Target, osmotically inducible protein OsmC from Bacillales: MADIKINVNAIWDGGVTGNGTLKAEYLDTKIAIPTSLGGSGNGANPKEVLVASVTTCYAATLTFVLESRKLPVAEFTVNSEASISDNEFKIIHYPHIVLSAGATEEQIQSAQRATEAADKGCDVGNILKKADVKIEVQGKVSVK

Starting design, an 85-residue minibinder: SVSDNEIRRVLQHVFRLLQENAHKSNDEIKARIIALLKKLLGDQASDNDVEDIAELLLFQFKFGGMYLTKFVRQIMFDIMKKALQ

In silico complex, binder last:
Amino acid sequence: MADIKINVNAIWDGGVTGNGTLKAEYLDTKIAIPTSLGGSGNGANPKEVLVASVTTCYAATLTFVLESRKLPVAEFTVNSEASISDNEFKIIHYPHIVLSAGATEEQIQSAQRATEAADKGCDVGNILKKADVKIEVQGKVSVK
Amino acid sequence: SVSDNEIRRVLQHVFRLLQENAHKSNDEIKARIIALLKKLLGDQASDNDVEDIAELLLFQFKFGGMYLTKFVRQIMFDIMKKALQ
Repeated sequence: MADIKINVNAIWDGGVTGNGTLKAEYLDTKIAIPTSLGGSGNGANPKEVLVASVTTCYAATLTFVLESRKLPVAEFTVNSEASISDNEFKIIHYPHIVLSAGATEEQIQSAQRATEAADKGCDVGNILKKADVKIEVQGKVSVK
Repeated sequence: SVSDNEIRRVLQHVFRLLQENAHKSNDEIKARIIALLKKLLGDQASDNDVEDIAELLLFQFKFGGMYLTKFVRQIMFDIMKKALQ
């Protein structure tokens, strides 16, 4: 059992300078064409949504790996930055994992390795890599 | 290095393991995948590689709704190939 079905709806008002809304079961955001392309700039553009998608995938994969290793994670964040040029589309994930007080050196090293493993296991990221998007991880682990 | 055909052969065993154990705990499934990979890959994969692969394949299986569709199987192949480079 279970086909996974995802429905995404976009409503657009106006032309290139107009604005839209993108909705799914758990997604509700404004969309627009960026000002650099003659749009209003008052909403997410397709590249931003793509980067948000891979960031979500990376974070979900990282969460699973950390839990599977039974690591004492107090919290973690992920910031992702994309740069797009004529010759390169690159995304860098900056995960920061905060371990609970008393974390051992072995646990710190395991958390550091988990940041790299999550990239290997991120299916959205792996699709992008087939399209020659470069993805890097610059992970940081601290202890409370 | 591990060839594509060897990766596919190993994955056939993993697919069967996942299907037979789909409703067991994550810890139990992970341990069984680790044991299987150590047996089939031997010195070709480090303990860290084996743990990474086991966790990531289990993640993809669970997030794929516990079905081994063509898409999920391709993702698992890519994970193994990347991890064993």

The site was mostly helical, taking in target residues from A60 to K70 and from R113 to K130, along with the target's N-terminus. The binder laid helix 3 across it, with further contacts from helices 2 and 4 and a loop. All structures and binding outcomes described here were computed, not measured. Each round was built on the best design so far, called the template, and compared with it.

Round 1 tested F59H on helix 3, where the phenylalanine rested against target A60, T61 and F64. In the presence of F59H, predicted binding appeared essentially unaffected, and the template stayed. Histidine kept target T61 and F64 but lost A60, suggesting that a smaller, more polar ring could cover enough of this patch.

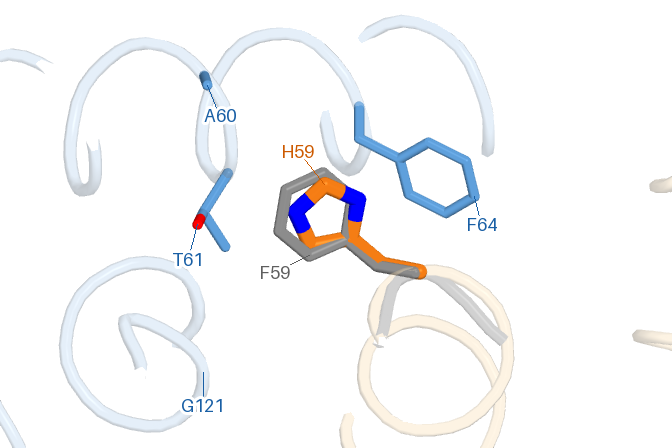
F59H, with the old side chain in gray, the new one in orange, and target A60, T61, F64 and G121 in blue. Throughout, dashed lines are the polar contacts of just the one model drawn; the text counts only contacts that most of the models share.

Round 2 made G64Y on helix 3, at a glycine that only grazed target I4. Following G64Y, the binder was predicted to bind about as tightly as the template, and the change was not kept. Tyrosine lay against target I4 and hydrogen-bonded to D123, while binder F71 lost its contact with target I127. The gains and the loss may have cancelled.

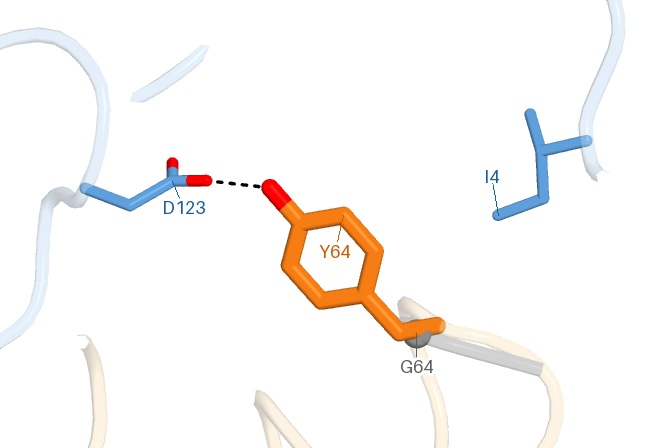
G64Y with target I4 and D123.

Round 3 introduced Q60F on helix 3, replacing a glutamine hydrogen-bonded to the backbone of target G121. Q60F appeared to impair predicted binding severely and was dropped. The variant could not be placed reliably on the target. Phenylalanine cannot make that hydrogen bond, and its ring may have been too bulky so near the target backbone.

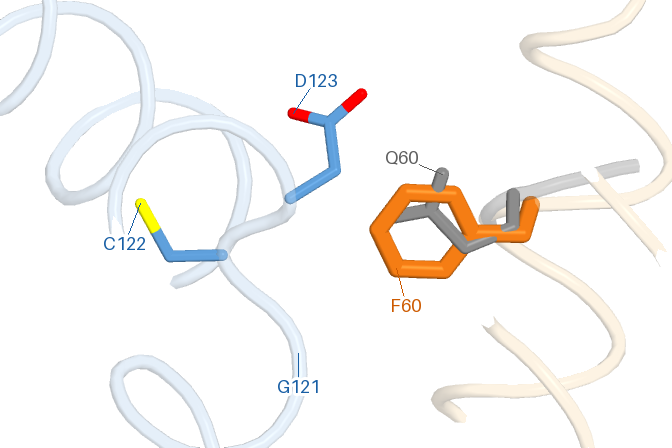
Q60F with target G121, C122 and D123.

Round 4 tried L56K on helix 3, where the leucine nestled against target A117, K120 and G121. With L56K installed, the design was predicted to be a far inferior binder and was set aside. No dependable complex emerged. Lysine probably put a charge into a close nonpolar contact, beside the like charge of target K120.

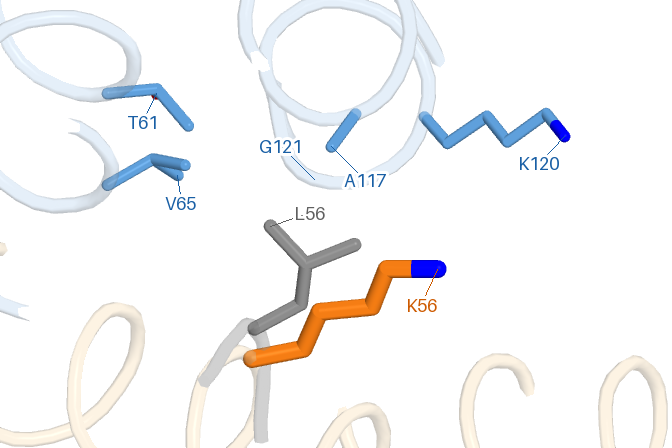
L56K with target T61, V65, A117, K120 and G121.

Round 5 combined E55W/F59A on helix 3. The glutamate had lain against target S68 and R69, forming a salt bridge with the latter, and the phenylalanine had covered target A60, T61 and F64. In the presence of E55W/F59A, modelled binding appeared greatly diminished, and the pair was discarded. The binding mode was left uncertain. Losing the salt bridge, losing the ring or adding tryptophan's bulk could each have contributed.

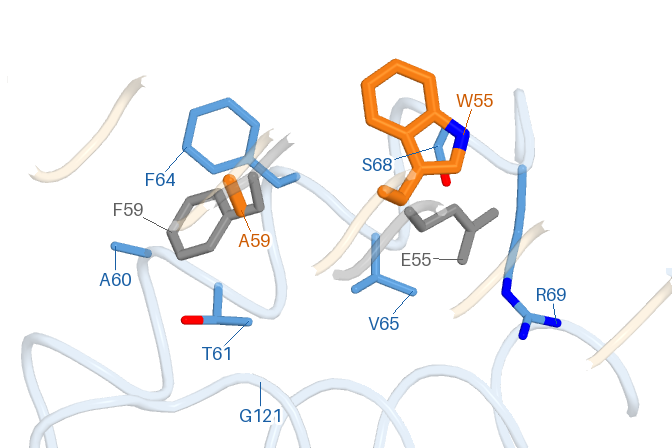
E55W/F59A with target residues including A60, T61, F64, S68 and R69.

Round 6 tested G64H, at the binder glycine that skimmed target I4. Following G64H, the binder was expected to hold the target about as tightly as before, so the template stood. Histidine made only a glancing contact with target D123. The position seemed to have room for a ring, although neither histidine nor tyrosine alone had brought a clear benefit.

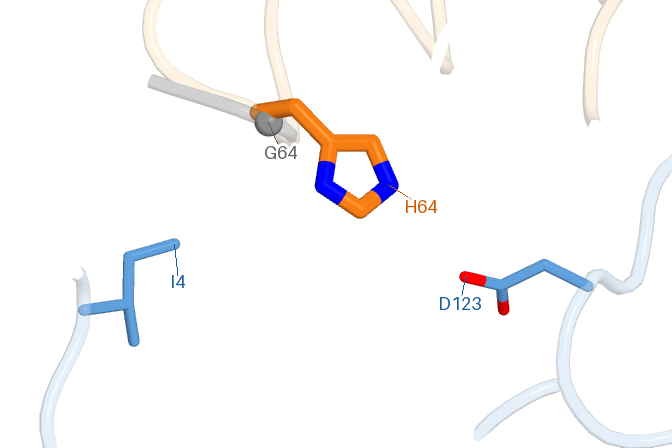
G64H with target I4 and D123.

Round 7 made E55D, shortening the side chain that leaned on target S68 and R69 and paired with the arginine's charge. E55D appeared to improve predicted binding, and this variant became the template. Aspartate kept the salt bridge and added a hydrogen bond to target S68, while binder E51 came to rest on target R69. Being one methylene shorter probably placed the carboxylate where it could serve both serine and arginine.

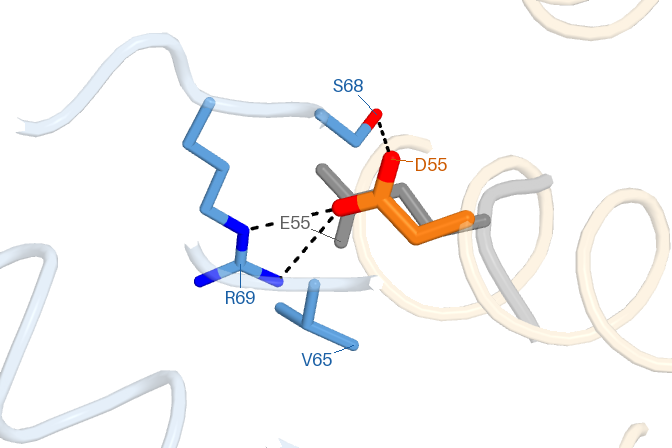
E55D with target V65, S68 and R69.

Round 8 introduced I79Y/A83D on helix 4, where the isoleucine sat against target G121 and the alanine just reached target K120. With I79Y/A83D installed, the design was computed to be a much poorer binder, and neither change was kept. There was no trustworthy placement to inspect. Tyrosine may have crowded the target helix, or aspartate may have unsettled the binder's own, but the two effects were not separated.

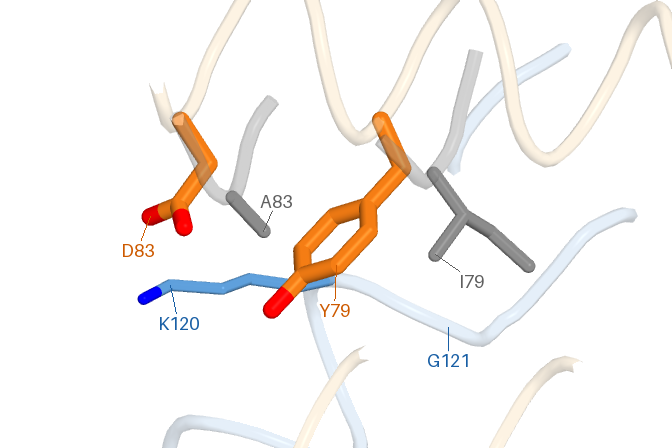
I79Y/A83D laid onto the template's pose, with target K120 and G121.

Round 9 tried K30H on helix 2, where the lysine hydrogen-bonded to both the backbone and the side chain of target S68. In the presence of K30H, predicted binding appeared diminished, so lysine stayed. Histidine kept only the side-chain bond. Elsewhere, binder E51 gained salt bridges to target R69 and R113, and binder D55 met target V65. These gains apparently did not make up for the loss of lysine's reach or charge.

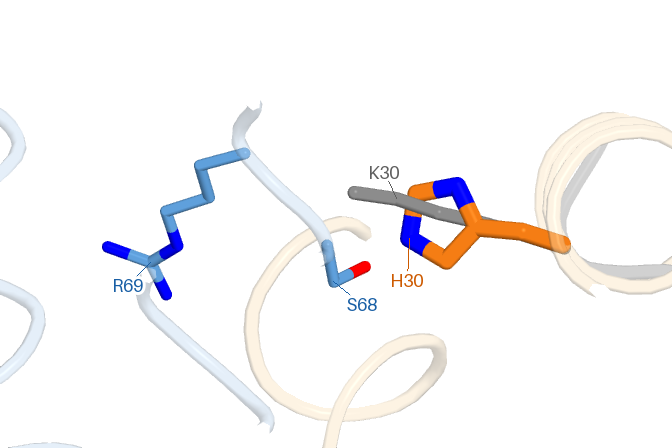
K30H with target S68 and R69.

Round 10 combined N26W/E51Y. The asparagine, on helix 2, had brushed target F64, and the glutamate, on helix 3, had rested on target R69. Following N26W/E51Y, the binder was predicted to bind far less tightly, and the template was retained. The variant found no convincing position on the target. Either large ring might have been hard to accommodate, or the negative charge near target R69 might have been missed.

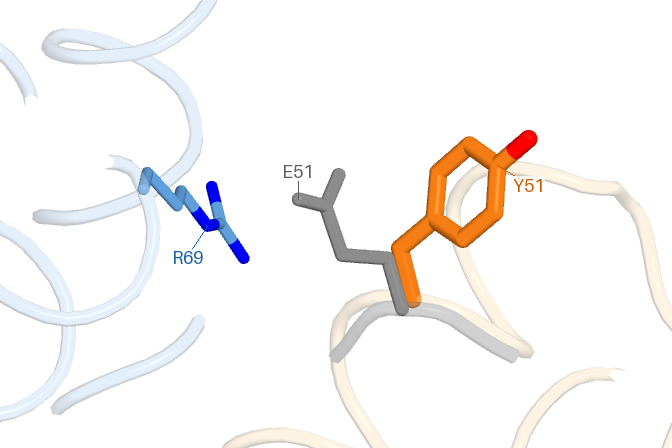
E51Y with target R69.

Round 11 tested D55N, at the aspartate that hydrogen-bonded to target S68 and formed a salt bridge with R69. D55N appeared to weaken modelled binding sharply and was not carried forward. No reliable contacts could be read. Asparagine has nearly the same shape and can still hydrogen-bond, so the missing negative charge was the likeliest cause.

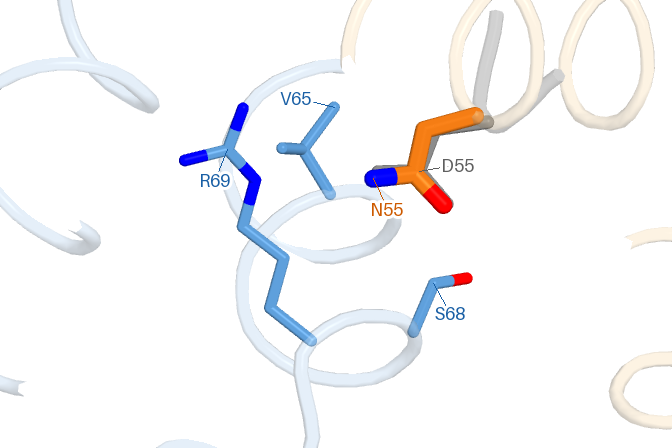
D55N with target V65, S68 and R69.

Round 12 made A83Y on helix 4, where the alanine scarcely met target K120. With A83Y installed, the design was predicted to be a superior binder and became the template. Tyrosine settled against target K120, probably using its flat ring to cover the lysine's hydrocarbon stem. Binder E51 also gained a salt bridge to target R113, and binder D55 a contact with target V65, so some of the benefit may have been indirect.

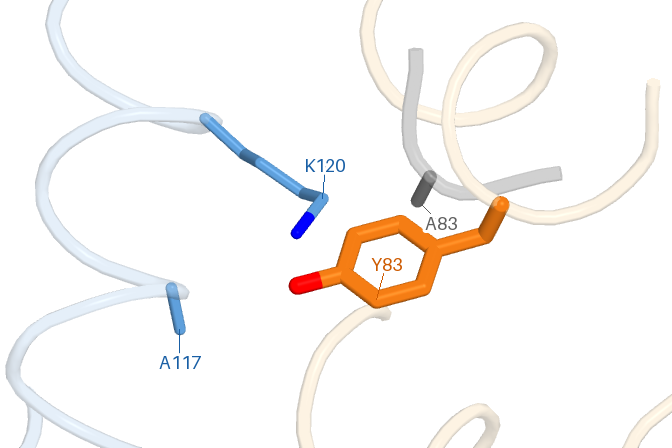
A83Y with target A117 and K120.

Round 13 introduced L56Q, at the leucine seated on target A117, K120 and G121. In the presence of L56Q, computed binding appeared greatly reduced, and leucine was kept. The predicted complex was too uncertain to interpret. Since neutral glutamine fared like lysine, the difficulty was probably polarity in general, or the loss of leucine's branched shape, rather than charge alone.

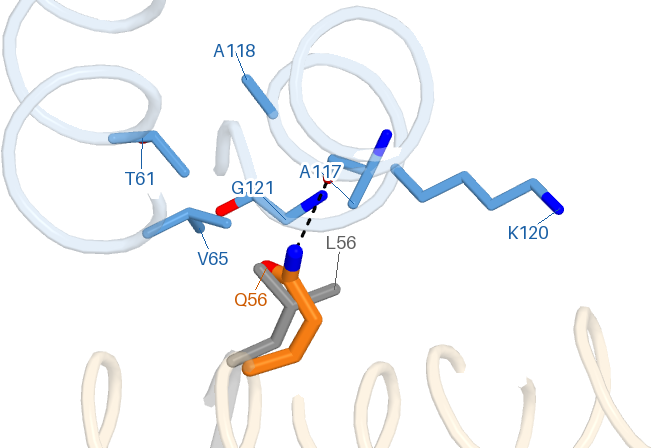
L56Q with target T61, V65, A117, A118, K120 and G121.

Round 14 combined G64Y/Y67Q. In this template the glycine had no consistent target contact, while the loop tyrosine lay on target M1 and A2. Following G64Y/Y67Q, the binder was expected to bind more tightly, and both changes entered the template. Binder Y64 met target I4 and hydrogen-bonded to D123, whereas binder Q67 only grazed target M1. G64Y had made the same contacts in round 2 without a clear gain, so they did not fully explain the result. Y67Q, the pairing or the intervening changes could have made the difference.

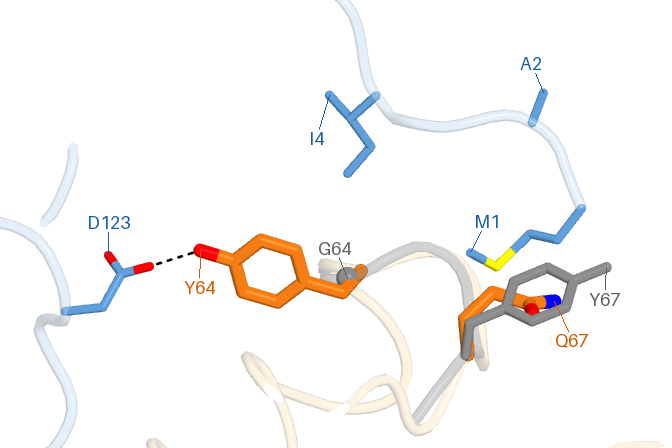
G64Y/Y67Q with target M1, A2, I4 and D123.

Round 15 tried F71R on helix 4. The phenylalanine had touched target I127 in the starting design but no longer held a steady contact. F71R appeared to strengthen predicted binding and joined the template. Arginine formed a salt bridge with target D123, also the partner of binder Y64. The gain probably came from trading an idle nonpolar ring for a complementary charge.

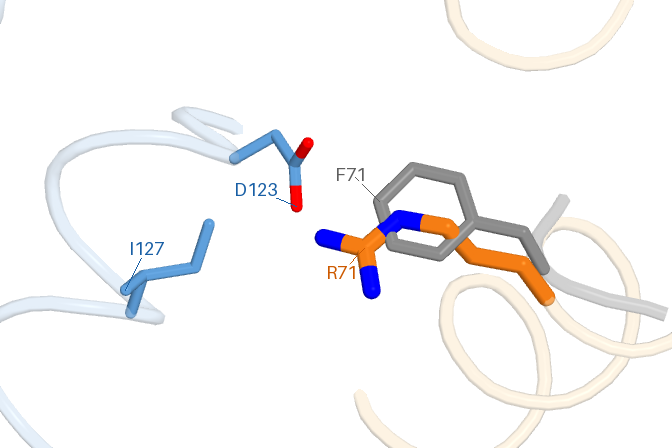
F71R with target D123 and I127.

Round 16 tested D55I, at the aspartate that now touched target V65 as well as bonding to S68 and R69. With D55I installed, the design was modelled as a far inferior binder, and aspartate stayed. Isoleucine lay against target F64, V65 and S68 but made neither polar bond. Binder K30 also lost a hydrogen bond to target S68, and binder E51 and D52 lost their packing against target R69 and A117, respectively. Nonpolar contact seemed no substitute for the charge, in line with D55N.

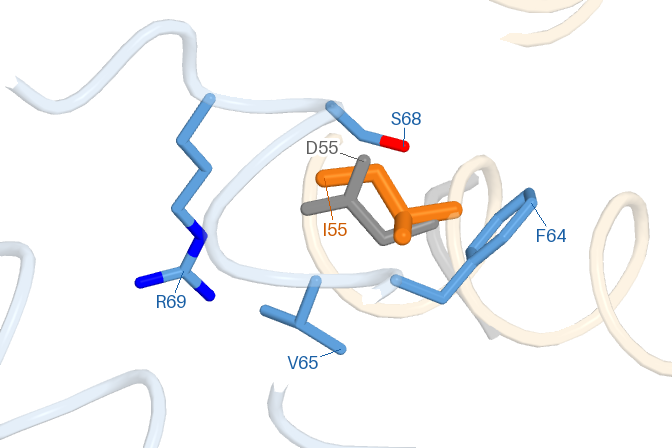
D55I with target F64, V65, S68 and R69.

The best design overall came from round 15 and carried E55D/G64Y/Y67Q/F71R/A83Y. It was predicted to bind far better than the start, with a confidently modelled interface.

Final design: SVSDNEIRRVLQHVFRLLQENAHKSNDEIKARIIALLKKLLGDQASDNDVEDIADLLLFQFKFYGMQLTKRVRQIMFDIMKKYLQ

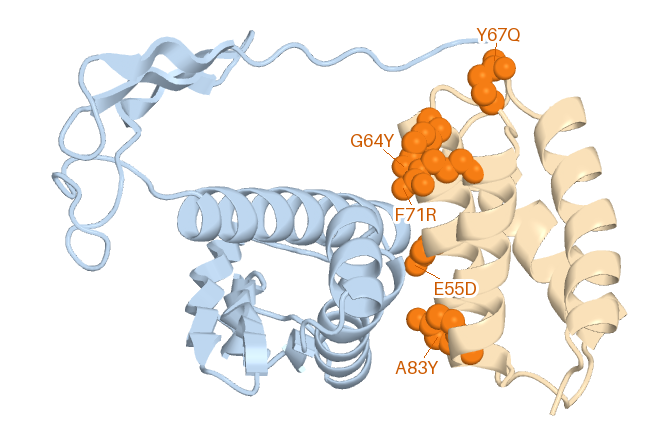
The final complex, with the target in pale blue, the binder in pale orange, and the side chains that differ from the start as orange spheres.

The predictions favored an interface carried by binder helix 3. They called for an acid at position 55, preferably aspartate, facing target S68 and R69, with binder E51 and D52 pairing with target R113 and R69 nearby. They also favored leucine at 56 against target A117, K120 and G121, and glutamine at 60 to bond with the target G121 backbone. At binder position 59, either phenylalanine or histidine served over target T61 and F64.

Around that core, the predictions preferred lysine at 30 for target S68, arginine at 71 for target D123 and tyrosine at 83 for target K120. Tyrosine at binder position 64 was favored in combination with glutamine at 67. They argued against neutral residues at 55, polar ones at 56, phenylalanine at 60 and histidine at 30. The pairs E55W/F59A, I79Y/A83D and N26W/E51Y were also strongly disfavored, although the share of each single change remained unknown.